# Mutating a nanobody against a Leeuwenhoekiella receiver domain

The starting design is a nanobody set against a response regulator receiver domain-containing protein from Leeuwenhoekiella. All structures and outcomes here are computed, not measured.

Target: MQGEVLIVDDDKTICLIHKYLLKTVHNIEPRFYTCAGDALKCIADSPNSSKYIIYLDINMPVLNGWDFLERLYQFKNKDRFSVILVTSSIDAVDKSKAKDYDLVQGYIEKPLNKPKISTLDQMIGNFS

Starting nanobody: EVQLVESGGGLVQAGGSLRLSCVASGIGAKVNAMAWYRQPPGNERDWVATIKGRSIKYADSVKGRFTVSRDNAKNTLYLQMNSLEPEDTATYYCWDFIDGIWGQGTLVTVSS

Computed backbone of the complex, before any changes:
């Protein structure tokens, strides 16, 4: 089953940095969206069998990361989604809230870097 | 903030059983996004099992012998280890992969 890697963050510079770093982790070219709505449209237009690993910022305008997560639960076969929150928020309330979403497999303070990437294998298991 | 304390390790003979506990405490502590790892003597830390919500996954080496469960009221994660083999000898750690916090570990020694 083919999978997709998405980066959703309203900061284009962050998206570009994360795309190149995450390419070293996945065998799939990551795509990014600076607008959460565009990422949701991409998912809606794809088959329900498509699997996604989504690197998601919380603090975004219009549709924030929590809104994005809630929208993911509305899709059929939601178990195909795996979310890593990559965000500037270090708030204990945000971290506790993240634990309530079983689609969330990790929570990383942005930006990603090589040490933080080593923890991704532990968070989401084997990538292929 | 969040703290994890493992317990239940000890010396057990091959074929025996042990149950490990990992108690989470502190503001925001929950046990629904956790993993078990083990570090055999002189070796790297190996993944054992992950629990996320209702989903539980196991490493092939422990599948069928180890069972993860939790008690949300006690904020406690369990690892039931059956049919223990000497190769299961390791320090066992629980890991909160949302907060990025490891426990101190509990030593399991399986003798023949």
């Amino acid at each position: 089953m083919q999978g997709e890697v998405l980066i959703v963050d309203d900061d284009k510079t962050i998206c570009l940095i994360h795309k190149y770093l995450l390419k070293t982790v996945h065998n799939i070219e990551p795509r990014f969206y600076t607008c959460a709505g565009d990422a949701l449209k991409c998912i809606a237009d794809s088959p329900n069998s498509s699997k996604y690993i989504i690197y998601l910022d919380i603090n975004m305008p219009v549709l924030n990361g929590w809104d994005f997560l809630e929208r993911l639960y509305q899709f059929k076969n939601k178990d195909r989604f795996s979310v890593i929150l990559v965000t500037s928020s270090i708030d204990a309330v945000d971290k506790s809230k993240a634990k309530d979403y079983d689609l969330v497999q990790g929570y990383i303070e942005k930006p990603l870097n090589k040490p933080k990437i080593s923890t991704l294998d532990q968070m989401i298991g084997n990538f292929s | 903030e969040v703290q994890l304390v493992e317990s239940g390790g000890g010396l057990v003979q091959a074929g025996g059983s042990l149950r490990l506990s990992c108690v989470a405490s502190g503001i925001g502590a929950k046990v629904n996004a956790m993993a078990w790892y083990r570090q055999p003597p002189g070796n790297e830390r190996d993944w054992v099992a992950t629990i996320k919500g209702r989903s539980i996954k196991y490493a092939d080496s422990v599948k069928g012998r180890f069972t993860v469960s939790r008690d949300n009221a006690k904020n406690t994660l369990y690892l039931q280890m059956n049919s223990l083999e000497p190769e299961d000898t390791a320090t066992y750690y629980c890991w909160d992969f949302i907060d990025g916090i490891w426990g101190q570990g509990t030593l399991v020694t399986v003798s023949s």

Numbering is sequential along each chain, not an antibody scheme. The nanobody surrounds target K99: CDR3 residues D96 and D99 form salt bridges with it, while G28 and N32 in CDR1 add hydrogen bonds. Binder I98 lies against target K95, K99, G106 and Y107, and binder W95 against target Q122 and M123.

Each variant is built on and compared with the incumbent, the best design so far. Its mutations carry forward only if it becomes the incumbent.

## K30T/W95S

Problem: What do smaller, polar residues in CDR1 and CDR3 do?

Solution: The variant scores far below the incumbent and cannot be placed reliably. K30 had paired with target D100, and W95 had covered target Q122 and M123. Losing either the charge or the aromatic surface could be responsible.

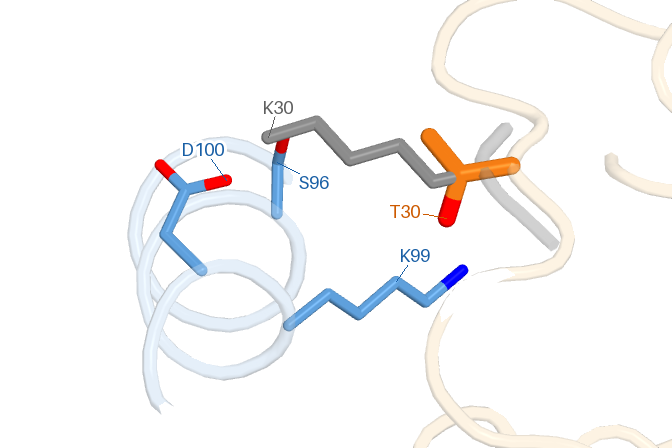
K30T near target S96, K99 and D100, with the old side chain gray, the new one orange and target residues blue. Each close-up shows one of several predicted models, with close polar atoms joined by dashes; the text counts only contacts that most of the models share.

## K52N

Problem: How does asparagine compare with lysine in CDR2?

Solution: Computed binding goes up, making this the incumbent. Lysine only grazed target D102 and Q105, whereas asparagine rests against D102 and hydrogen-bonds to the target backbone at D102 and V104. A short amide seems to suit this loop. Framework residues Y37 and W47 also gain hydrogen bonds to target T119 and Q122, respectively.

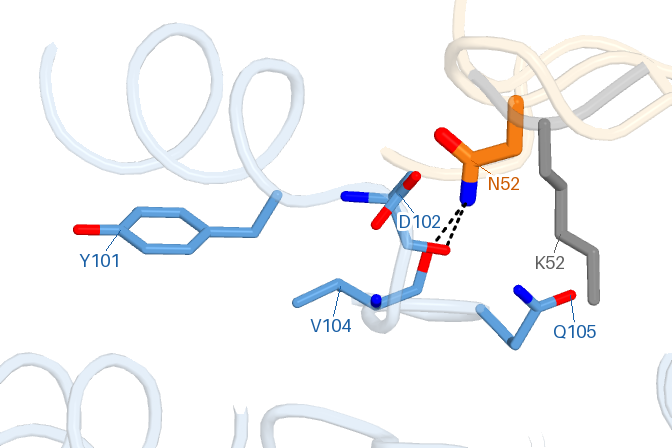
K52N beside target D102, V104 and Q105.

## D99K

Problem: What follows a charge reversal in CDR3?

Solution: Predicted affinity decreases sharply, and no dependable pose emerges. The aspartate had formed a salt bridge with target K99, so lysine probably turns attraction into repulsion.

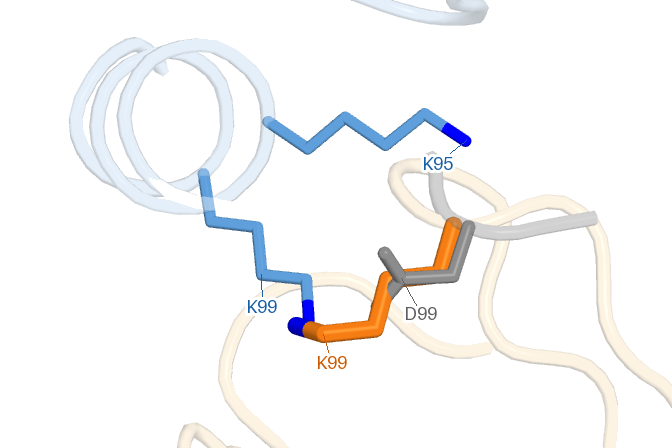
D99K overlaid on the earlier pose, with target K95 and K99.

## N52I/F97V

Problem: How do branched aliphatic residues fare in CDR2 and CDR3?

Solution: The pair ranks far lower, with an uncertain placement. Isoleucine cannot reproduce N52's side-chain hydrogen bonds, and valine offers less surface than F97 laid against target Q105 and M123. Either could matter.

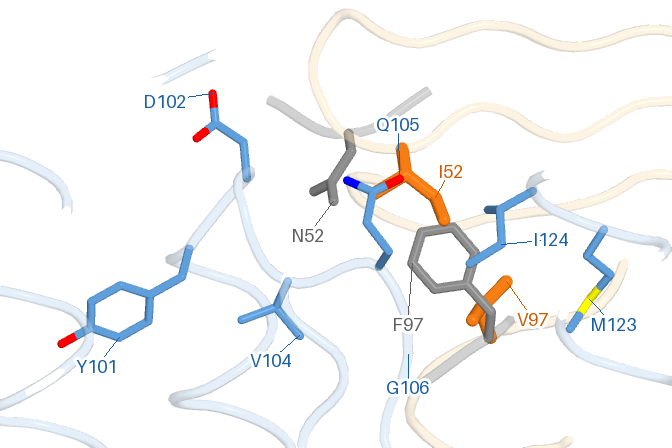
N52I/F97V with target D102, V104, Q105 and M123.

## G28N/F97H

Problem: What comes of an amide in CDR1 and an imidazole in CDR3?

Solution: Computed binding goes down. N28 keeps the backbone hydrogen bond to target K99 and adds contact with target S96, while H97 still meets target Q105 and M123. These contacts do not explain the decline, though histidine's polarity or the loss of glycine's flexibility might.

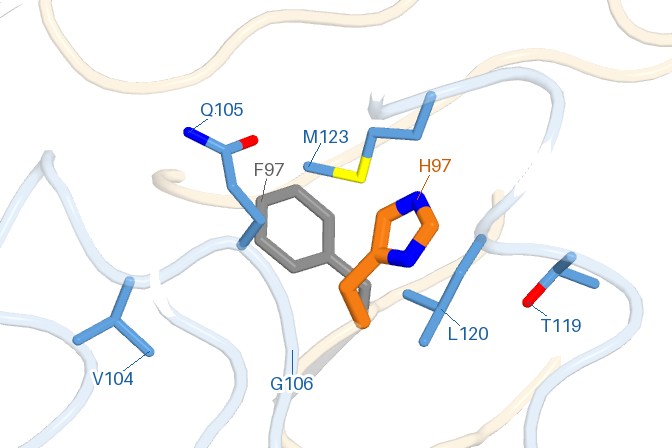
F97H near target Q105 and M123.

## D96L/I98L

Problem: What happens with leucine at both of these CDR3 positions?

Solution: The mutations are predicted to impair binding severely, leaving the complex ill-defined. D96L removes a charge partner of target K99, and I98L reshapes the side chain lying against target G106 and Y107. Their effects cannot be separated.

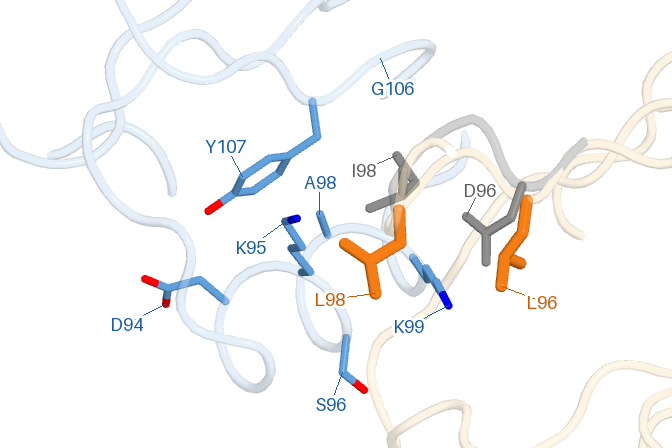
D96L/I98L overlaid on the earlier pose, with target K95, K99, G106 and Y107.

## D96E

Problem: Does lengthening this CDR3 acid by one methylene matter?

Solution: D96E scores far below the incumbent, without a trustworthy pose. Since the charge is unchanged, the salt bridge to target K99, or the loop's shape, probably depends on aspartate's shorter reach.

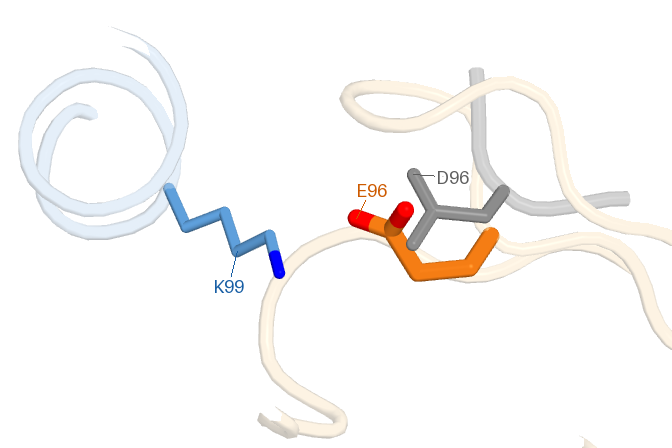
D96E beside target K99.

## A29D/A33K

Problem: What if two CDR1 alanines take opposite charges?

Solution: Predicted affinity increases, and the variant becomes the incumbent. Both alanines had only brushed target K99. Now D29 forms a salt bridge with it, while K33 lies along it and hydrogen-bonds to the backbone of target Y101 and V104, whose carbonyls plausibly suit an ammonium group. Binder N52 loses its packing against target D102.

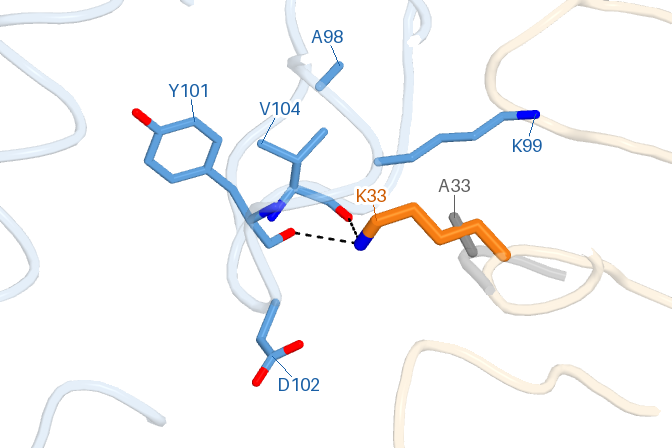
A33K with target K99, Y101 and V104.

## V31I/T50K

Problem: How do longer side chains in CDR1 and CDR2 perform?

Solution: This variant ranks higher and takes over as incumbent. K50 retains threonine's contact with target M123 and adds a hydrogen bond to target Q105, although N52 loses its bond to target V104. Position 31 makes no lasting contact either way, so K50 is the likelier contributor, but it is not tested alone.

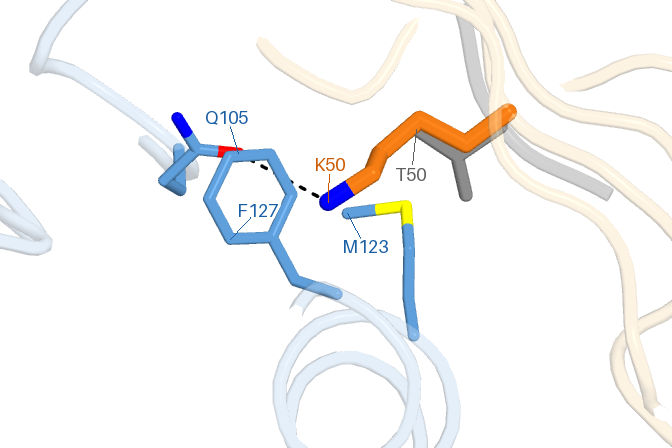
T50K near target Q105, M123 and F127.

## K33G

Problem: What results from removing this CDR1 side chain?

Solution: Computed binding goes down steeply. The lysine's contacts with target K99, Y101 and V104 vanish, and binder K30 stops leaning on K99. N52 recovers contacts with target D102 and V104, apparently too little to compensate. Glycine may also loosen the loop.

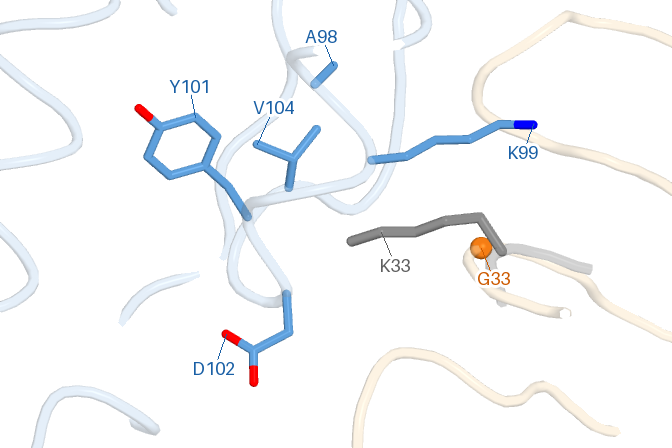
K33G with target K99, Y101 and V104.

## A35G/S55R

Problem: What is the effect of glycine in CDR1 with arginine in CDR2?

Solution: The variant ranks far lower. R55 gains a salt bridge to target D79 where serine had no steady partner, and position 35 loses a marginal contact with target M123. The contacts leave so large a drop unexplained; glycine might destabilize the nanobody's strand.

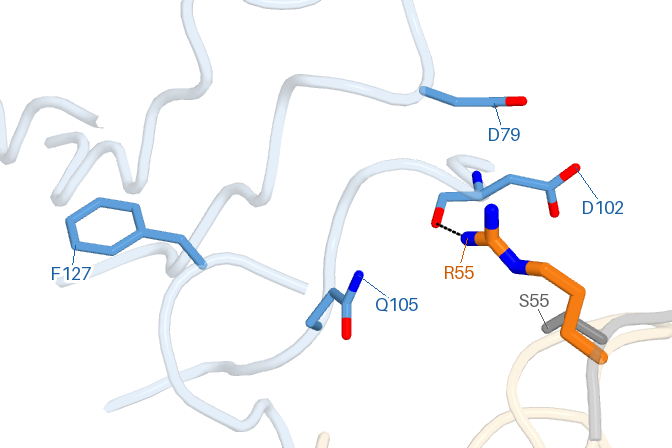
S55R with target D79, D102 and Q105.

## N32S/F97Y

Problem: How do a shorter CDR1 residue and an added CDR3 hydroxyl fare?

Solution: Predicted affinity is about unchanged, so the incumbent stays. Tyrosine meets target Q105 and M123 as phenylalanine did. Position 32 loses its hydrogen bond to target K99, and binder K30 loses contact with target K99 and D100. Those interactions may be dispensable, or their loss offset.

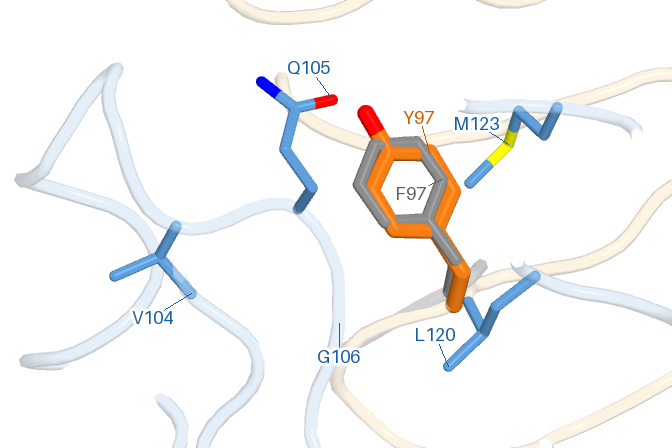
F97Y near target Q105 and M123.

## F97M/I98A

Problem: What if neighboring CDR3 residues become methionine and alanine?

Solution: The result scores far below the incumbent, with no reliable arrangement on the target. Alanine probably cannot fill isoleucine's place among target K95, K99, G106 and Y107, and methionine replaces a flat ring with a flexible chain. Both may contribute.

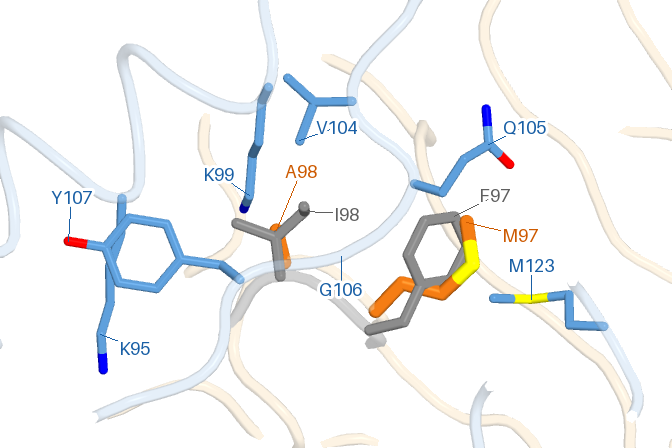
F97M/I98A with target K95, K99, Q105, Y107 and M123.

## D96N/D99R

Problem: What happens when the CDR3 aspartates become an amide and a base?

Solution: Predicted affinity decreases greatly, and the pose is unresolved. Both acids had paired with target K99, and binder D99's backbone had bonded to target K95. Neither replacement can form a salt bridge with lysine, and arginine likely repels it.

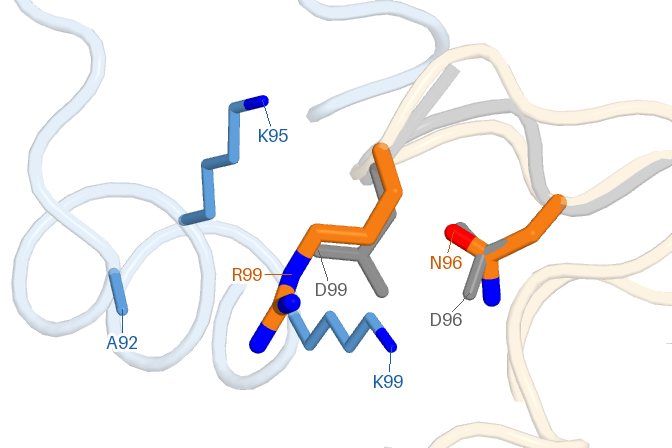
D96N/D99R overlaid on the earlier pose, with target K95 and K99.

## S55V/F97L

Problem: How do valine in CDR2 and leucine in CDR3 compare with the incumbent's residues?

Solution: Together they are predicted to impair binding. Position 55 still has no steady partner. L97 keeps contact with target Q105 and M123 and adds a backbone bond to target Y107. N52 regains its bond to target V104, while binder D99 loses its bond to target K95. These mixed changes offer no clear cause.

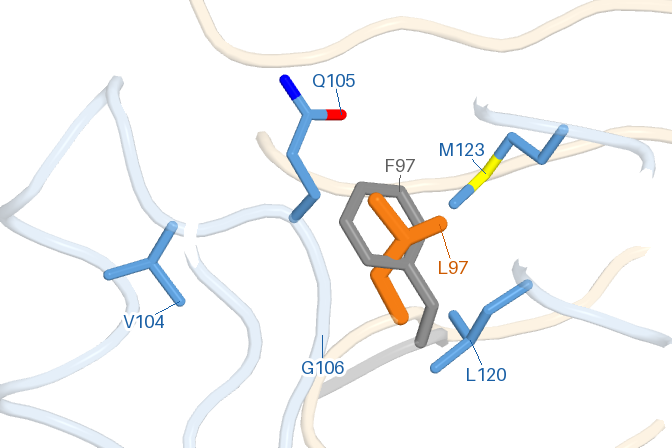
F97L near target Q105, G106 and M123.

## K57Y/I98Y

Problem: What do tyrosines in CDR2 and CDR3 bring?

Solution: Computed binding goes down heavily, and no convincing complex forms. K57 had no steady target contact, whereas I98 sat between a target helix and strand. A bulky ring may not fit there, though K57Y cannot be excluded.

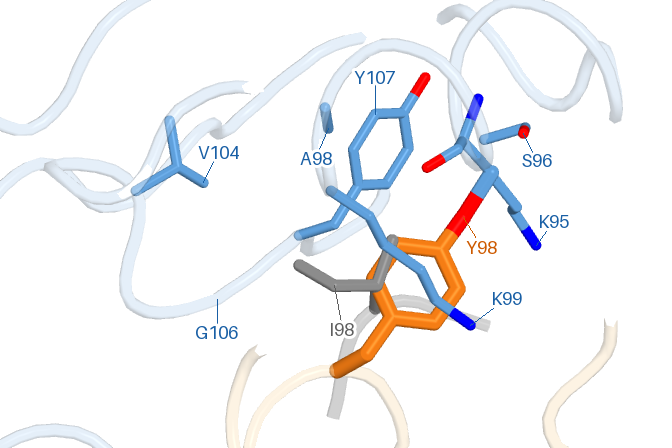
I98Y among target K95, K99, G106 and Y107.

## K30R/N52R

Problem: What does arginine do at these CDR1 and CDR2 positions?

Solution: The variant ranks far lower, and its placement is doubtful. K30 had paired with target D100, and N52 had bonded to the backbone of target D102. R30 preserves the charge, so suspicion falls more on R52, where lysine, also long and basic, scores below asparagine.

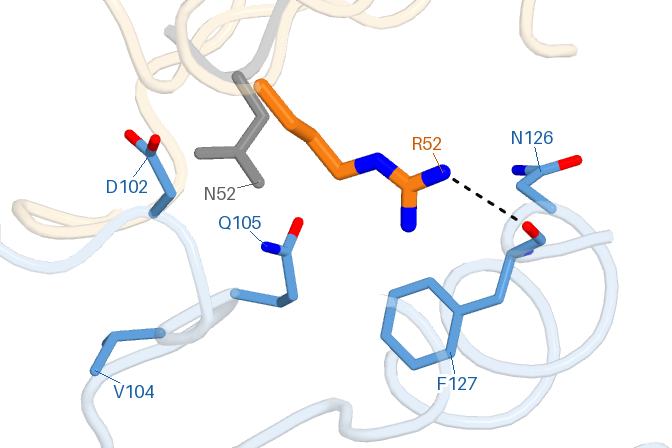
N52R beside target D102, V104 and Q105.

## A29D/V31I/A33K/T50K/K52N

The best design overall carries these five mutations, ranks far higher than the start and has a confidently predicted interface.

Final nanobody: EVQLVESGGGLVQAGGSLRLSCVASGIGDKINKMAWYRQPPGNERDWVAKINGRSIKYADSVKGRFTVSRDNAKNTLYLQMNSLEPEDTATYYCWDFIDGIWGQGTLVTVSS

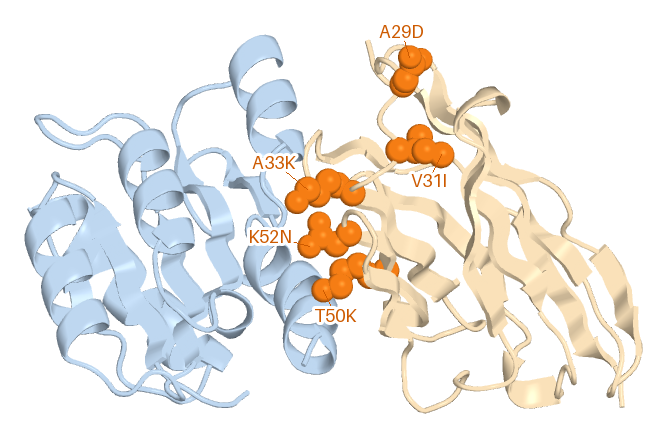
The final complex, with the target pale blue, the binder pale orange and side chains that differ from the start as orange spheres.

## What this target wants from a binder

The predictions favor surrounding target K99 with aspartates at binder positions 96 and 99 and isoleucine at 98. Binder D29's salt bridge is less certain, as it does not persist in the final interface.

Along target Y101 to Q105, they favor hydrogen-bond donors of suitable reach: lysine at binder position 33, asparagine at 52 and probably lysine at 50. Phenylalanine, or perhaps tyrosine, at binder position 97 covers target Q105 and M123. Binder W95 and framework residues Y37, R45, W47 and W102 hold the target helix from T119 to M123.

Single mutations argue against glutamate at binder position 96, lysine at 99 and glycine at 33. Paired mutations suggest, less firmly, avoiding replacements for I98, a small residue at 95, bulky or nonpolar residues at 52, and the A35G/S55R combination.